Reading mutations in a minibinder against a GGDEF domain-containing protein

The starting design is a helical minibinder of 75 residues that rests its first and fourth helices against a mostly helical face of its target, a GGDEF domain-containing protein from Egibacter rhizosphaerae. All structures and binding effects described here are computed; none has been measured.

Target sequence: MLAAQANEDPLTGLPNRRRLDDELDRLLALARRYGRPLSVALVDIDHFKRVNDELGHQVGDRALIEVVTRLSALLRQGDLLGRWGGEEFLLLAPYAKHDAALDLAERCREGIARTPFPGVGHLTVSFGVATLTGDDDARSILRRADLALYTAKREGRDRVVGMPGLTDAGELDSSPERNGR

Starting binder: DEDDEDDEDDEDDYRFLRNLYEYLTGLPDEVFEKKFEGKTLKEMAEWFKEEFKRRGYNLDENKSLVEYFRMVLQQ

Here is the predicted structure of the unmutated complex.
Amino acid sequence: MLAAQANEDPLTGLPNRRRLDDELDRLLALARRYGRPLSVALVDIDHFKRVNDELGHQVGDRALIEVVTRLSALLRQGDLLGRWGGEEFLLLAPYAKHDAALDLAERCREGIARTPFPGVGHLTVSFGVATLTGDDDARSILRRADLALYTAKREGRDRVVGMPGLTDAGELDSSPERNGR
Amino acid sequence: DEDDEDDEDDEDDYRFLRNLYEYLTGLPDEVFEKKFEGKTLKEMAEWFKEEFKRRGYNLDENKSLVEYFRMVLQQ
Repeated sequence: MLAAQANEDPLTGLPNRRRLDDELDRLLALARRYGRPLSVALVDIDHFKRVNDELGHQVGDRALIEVVTRLSALLRQGDLLGRWGGEEFLLLAPYAKHDAALDLAERCREGIARTPFPGVGHLTVSFGVATLTGDDDARSILRRADLALYTAKREGRDRVVGMPGLTDAGELDSSPERNGR
Repeated sequence: DEDDEDDEDDEDDYRFLRNLYEYLTGLPDEVFEKKFEGKTLKEMAEWFKEEFKRRGYNLDENKSLVEYFRMVLQQ
């Protein structure tokens, strides 16, 4: 009981923000120690306030659970999804270079958008993706993901925006940035 | 209409500018907060547009700050 409250979101059963912070710190340390890639994605449900306002919080809660179900079905072993905020999620993708993280986020975006939500209809999500670079700590990589997510929302939502890191040769030049896909 | 949350977006816009400042300059939030103390979001956005110009980006005066940031991502 107390362990679940401390580390899990009671509505979705996902890791909560506290557990996500701990896991991100651990993954950063491992990625840096072994020189392995790590990416993160912040995810936000588009127009979720409208769902709550027009359809009620119980419908909104069911929509959150359905988003979790669809996202979880698309993740690989080793990926971690958690609830970051009210309508926000954090995806941790160890061993994912920037292009692989963009591909994963795009598959997730399509998986949400493709099928209407029971009781709601069409819903979409937006993604901000950031990949470990340089001397990132948890704060800096999450800030880049947040810049990217904000950009996705301001550019029309229902899309993935990536922040490759600042230049460090070899880590950031693996492939071109995806746009409009 | 999809942006009808604009009154509540001021915190999101502020957070974006704060994060953008750290991204562009590497300086901590305390420096941002002191630099823009008493400034409106519009005044802050103008500083960022000028900063992008100083960094060599070809700017269209009608572009939004997010459009300028997109240009940085393409570099």

The binder's F16, Y23, V66, F69 and L73 cover a largely hydrophobic patch around the target's L147, Y150, M163 and L166. Beside it, binder N19 hydrogen-bonds to target R143 and D146. Salt bridges join binder R15 to target D146, binder D29 to target R139 and R143, and binder R70 to target E155. Each variant mutates the best binder so far, called the template, and is compared with it.

Does binding get worse or better with Y68F? Binder Y68, in helix 4, has no lasting contact with the target.

Result: Worse, the prediction says, so the template stands. F68 makes no lasting contact either, but the binder shifts, its Y23 leaving target M163 and its D29 losing the bridge to target R139. The missing hydroxyl may matter indirectly, through the binder's own structure.

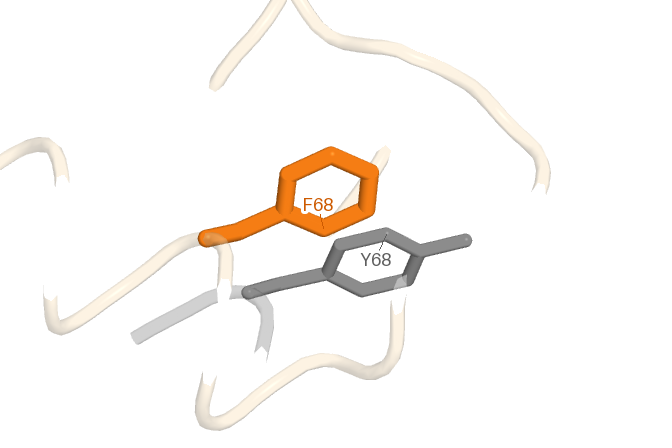
Y68F, with the old side chain gray and the new one orange; target residues, blue in close-ups, are too distant to appear here. Here and below, any dashes link polar atoms that lie close in one sampled model; only those that persist from model to model count as bonds in the text.

If we introduce E8Q+Y23H+Q74H, should we expect the binder to improve? Binder Y23, in helix 1, lies against target R144, L147, M163 and L166. The binder's loop residue E8 only grazes target K49, as its helix 4 residue Q74 does target N179.

Result: No, expect a decline, and the template stays. H23 retains only target L166, Q8 and H74 have no steady partners, and in the shifted pose binder R70 leaves target V161. Putting a smaller, more polar ring on the hydrophobic patch is a plausible cause, though this variant does not isolate it.

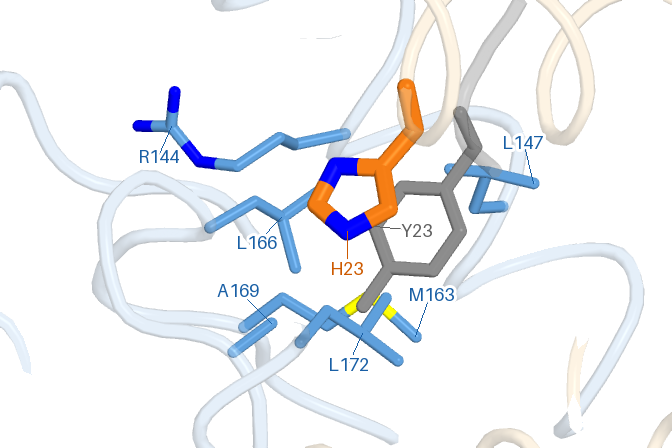
Y23H beside target R144, L147, M163 and L166.

Could D13E+L27E+E37K cost the binder some of its grip? Binder D13, in helix 1, touches and hydrogen-bonds to target Y150, while the binder's L27 and E37 sit in loops without steady target contact.

Result: No, the predicted grip tightens, and this becomes the template. E13 just brushes target Y150, and neither new loop residue engages the target. The contacts do not explain the gain.

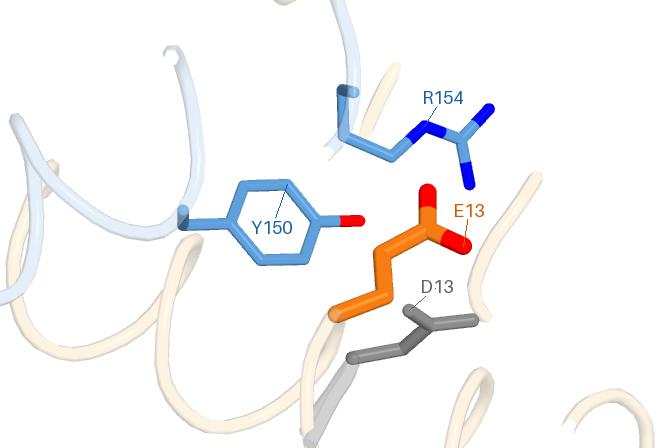
D13E with target Y150 and R154.

Would dropping F16E from the panel mean missing a better binder? Binder F16, in helix 1, rests on target L147 and Y150.

Result: No, drop it; predicted binding falls sharply. The binder can no longer be placed on the target with confidence. A carboxylate is probably a poor substitute for a ring here, since burying a charge against nonpolar side chains is costly.

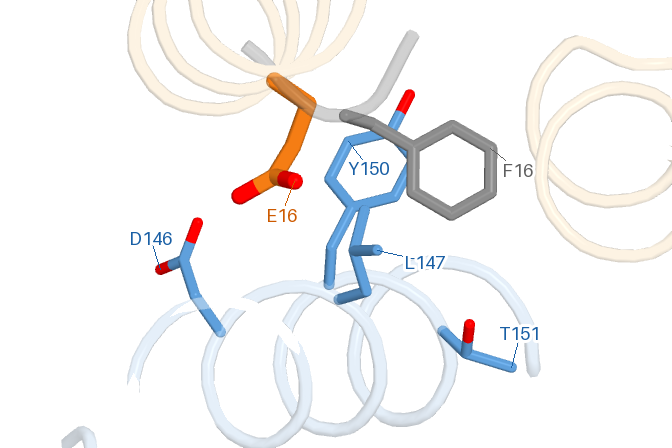
F16E with target D146, L147, Y150 and T151.

Is binding worse or better with D12E? Binder D12, in helix 1, leans on target Y150.

Result: Better, by prediction, and the variant is the new template. The pose shifts, and E12 keeps target Y150 while forming a salt bridge with target K153. That pairing may outweigh its closeness to the negatively charged target D44.

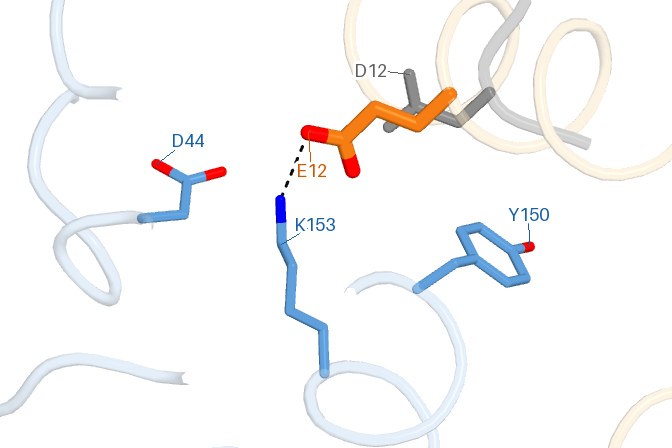
D12E among target D44, Y150 and K153.

Should we expect an improvement from L73E? Binder L73, in helix 4, lies against target M163.

Result: No, a decline is expected, leaving the template unchanged. E73 touches target M163 and also L166, but both are nonpolar and probably suit leucine better than a charged group.

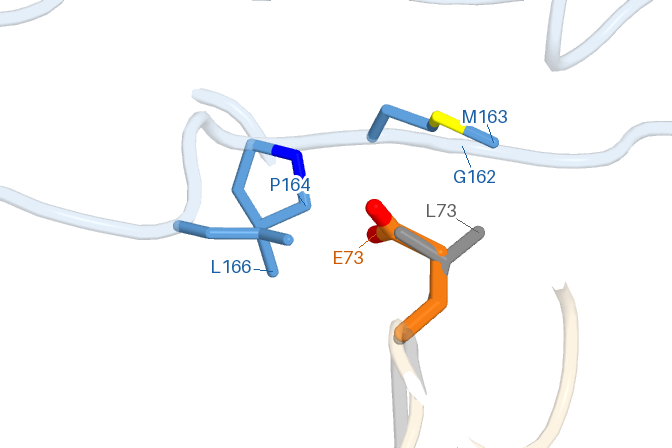
L73E near target M163, P164 and L166.

Could E12D+F52Y+L73E loosen the binder's hold? Binder E12 contacts target Y150 and K153 close to D44, binder L73 touches target M163, and binder F52, in helix 3, has no steady target partner.

Result: No, the modelled hold tightens, and all three mutations enter the template. D12 and E73 keep their predecessors' contacts, and Y52 stays off the interface. Elsewhere, binder D9 and R15 gain salt bridges to target R157 and E88 respectively, and binder L20 meets target L147. These additions may explain the gain, but no single mutation can claim it. Notice that the set reverses one favorable mutation and includes another that is unfavorable alone: effects need not simply add up.

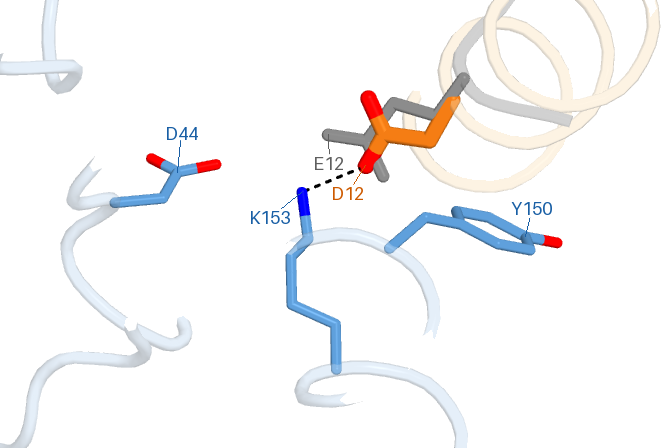
E12D with target D44, Y150 and K153.

If F69L leaves the panel, do we miss a better binder? Binder F69, in helix 4, sits on target L147 and M163.

Result: No, leave it out; computed binding is far weaker. L69 reaches the same residues, but the pose shifts, parting binder L20 from target L147 and binder E8 from target K49. The broad aromatic ring probably fills this site in a way leucine cannot.

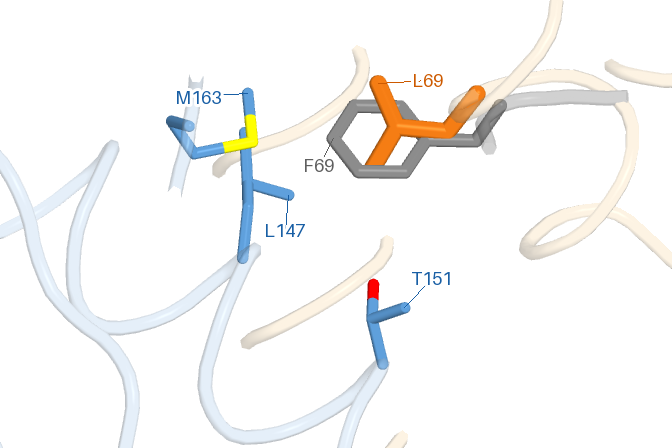
F69L against target L147, T151 and M163.

Which way does binding move with E22D? In the current template, binder E22 in helix 1 touches target R139 and R143, forming a salt bridge with the latter.

Result: It is predicted to worsen, so E22 stays. D22 bridges to both arginines but nestles only against target R143. The shorter side chain may fit less well despite having the same charge.

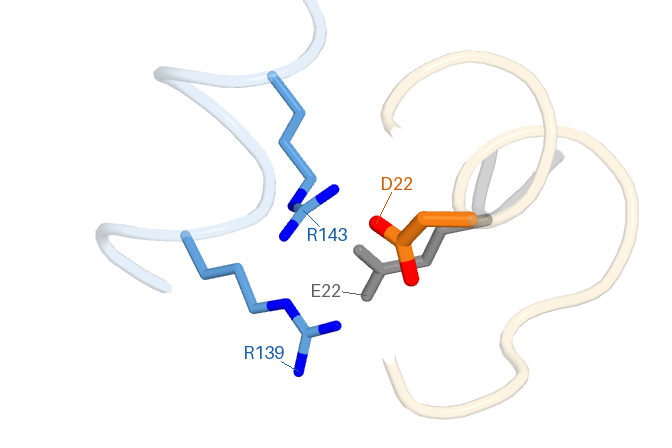
E22D facing target R139 and R143.

If we introduce N19H, should the binder improve? Binder N19, in helix 1, lies against target R143 and L147 and hydrogen-bonds to target R143 and D146.

Result: No, expect weaker binding; the template keeps N19. H19 preserves the hydrogen bond to target D146 but loses the one to R143, and binder L20 comes off target L147 as the pose shifts. The ring may be too bulky for a spot that suits a small amide.

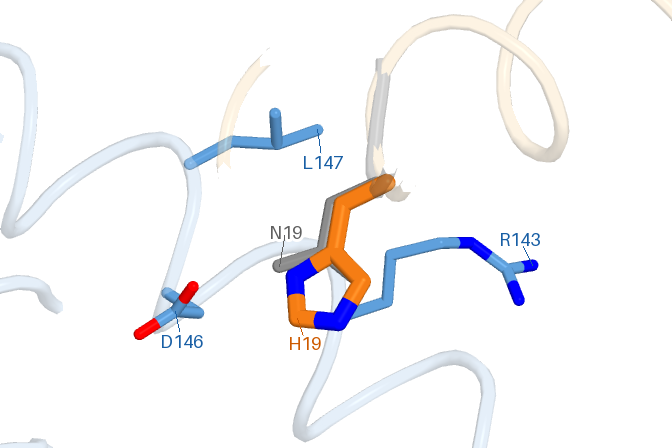
N19H with target R143, D146 and L147.

Could Y68W cost the binder some grip? Binder Y68 still has no lasting target contact.

Result: No, the computed grip tightens, and W68 joins the template. It makes no steady contact itself, and the shifted binder loses the touch between its E8 and target K49, so contacts do not account for the gain. With phenylalanine worse and tryptophan better, a larger side chain here may help support helix 4.

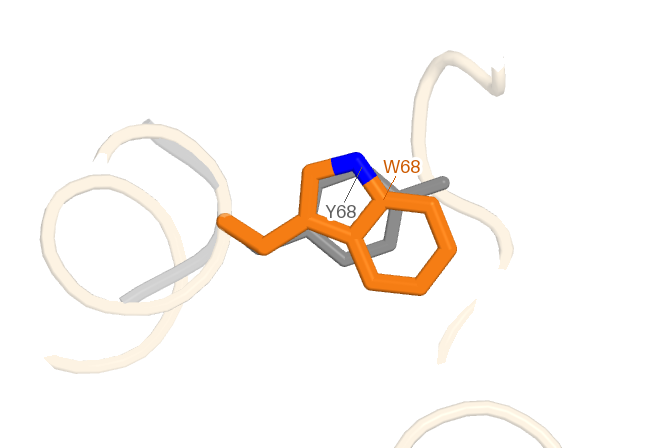
Y68W, with no target residue near enough to be drawn.

Would setting aside D4E+D29R+E73F mean missing a better binder? Binder E73 touches target M163. The binder's D4, in a loop, and D29, in helix 2, have no steady target partners in this template.

Result: No, set it aside; predicted binding declines steeply. F73 still touches target M163, while E4 and R29 find no partner. The pose shifts, with binder R70 settling against target E155 and binder L20 leaving target L147. Reversing the charge at binder position 29, originally paired with target arginines, could contribute, as could the bulk of F73, but their effects cannot be separated.

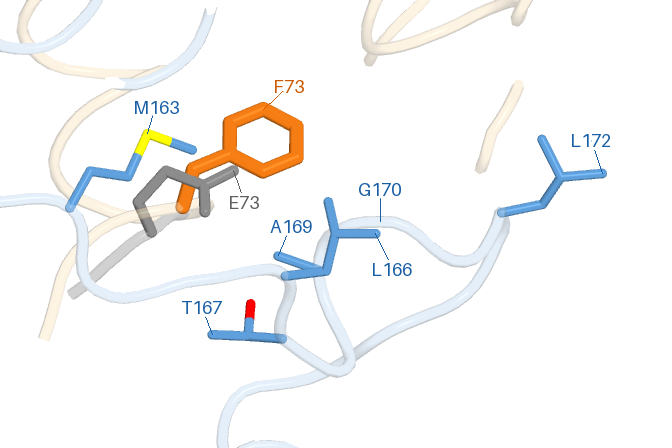
E73F near target M163, L166 and neighboring residues.

Does binding get worse or better with L20K+E22R+R70M? Binder L20, in helix 1, touches target L147, and binder E22 now bridges to target R139 and R143. Binder R70, in helix 4, pairs with target E155 and rests on V161.

Result: Far worse, as modelled, and the template stands. The binder adopts a different pose, with K20 grazing target R143, R22 near the like-charged target R17, and M70 on target L147. Removing salt bridges on both helices while bringing positive charge to the hydrophobic patch probably undermines the original arrangement.

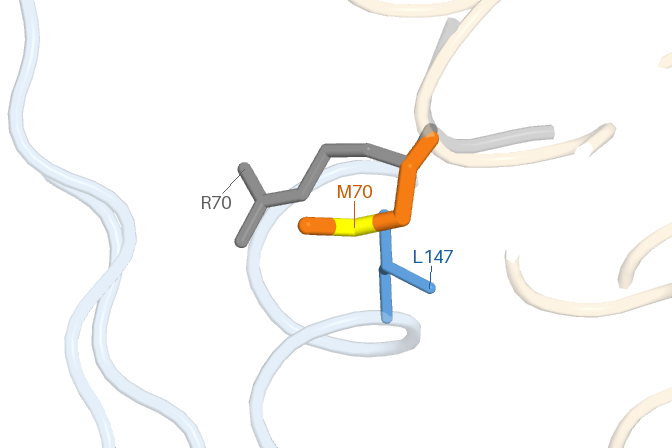
R70M beside target L147, with the old binder laid onto the new pose.

Should we expect E22Q+L24P+R70K to improve the binder? The binder's E22 and R70 hold the salt bridges just described, while its L24, in helix 1, has no steady target contact.

Result: No, expect a large decline; none of these is carried forward. The pose is again different. Q22 has no steady partner, the P24 backbone hydrogen-bonds to target R139, and K70 lies on target L147 and M163. Lost charge pairs and proline's tendency to disrupt helices may both contribute.

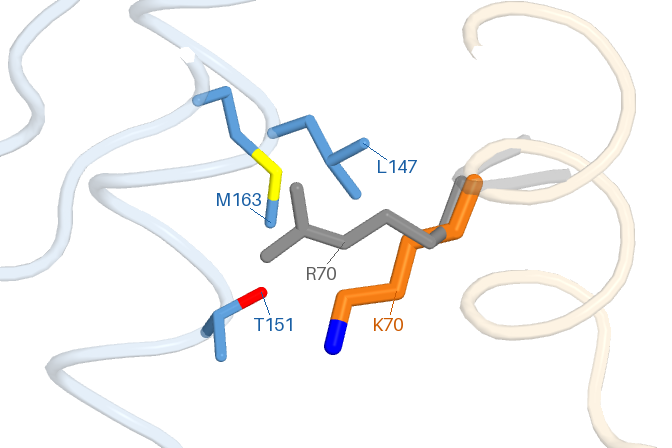
R70K with target L147, T151 and M163, the old binder overlaid on the new pose.

Could Y52W weaken the binder's grip? Binder Y52, in helix 3, makes no lasting contact with the target.

Result: Yes, the predicted grip loosens, so Y52 stays. W52 also lacks steady contact, although the pose shifts and binder R70 settles against target E155. The contacts offer no clear reason for the decline.

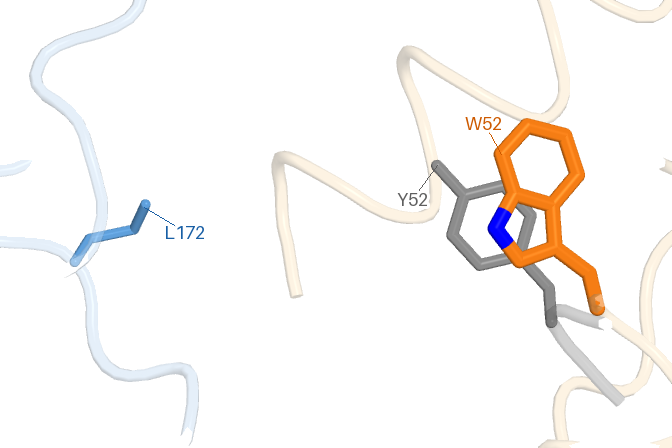
Y52W with target L172.

The best design overall is the template produced by Y68W. It carries D13E+L27E+E37K+F52Y+Y68W+L73E relative to the start, is predicted to bind far better, and has a confidently modelled interface.

Final binder: DEDDEDDEDDEDEYRFLRNLYEYLTGEPDEVFEKKFKGKTLKEMAEWFKEEYKRRGYNLDENKSLVEWFRMVEQQ

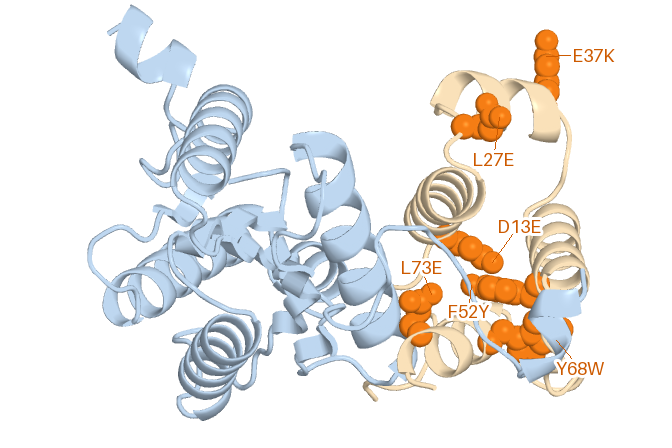
The final complex, with the target pale blue, the binder pale orange and side chains that differ from the start as orange spheres.

The predictions favor a binder that covers target L147, Y150, M163 and L166 with aromatic side chains at positions 16, 23 and 69, supported by nonpolar L20 and V66. Around these, they favor a small amide at binder position 19 and complementary charges: an acid at 12 for target K153, glutamate at 22 for target R139 and R143, arginine at 15 for target E88 and D146, and arginine at 70 for target E155. Single mutations support the binder's F16, N19, E22 and F69 most directly; the other preferences rest largely on contacts or combined mutations. Away from direct contact, tryptophan is favored at binder position 68 but not at 52.

The predictions argue against shrinking the central rings, placing charge in the middle of the hydrophobic patch, and combinations that strip the flanking salt bridges or put proline in helix 1. At the edge of the patch, glutamate at binder position 73 is unfavorable alone and is carried only as part of a favorable combination.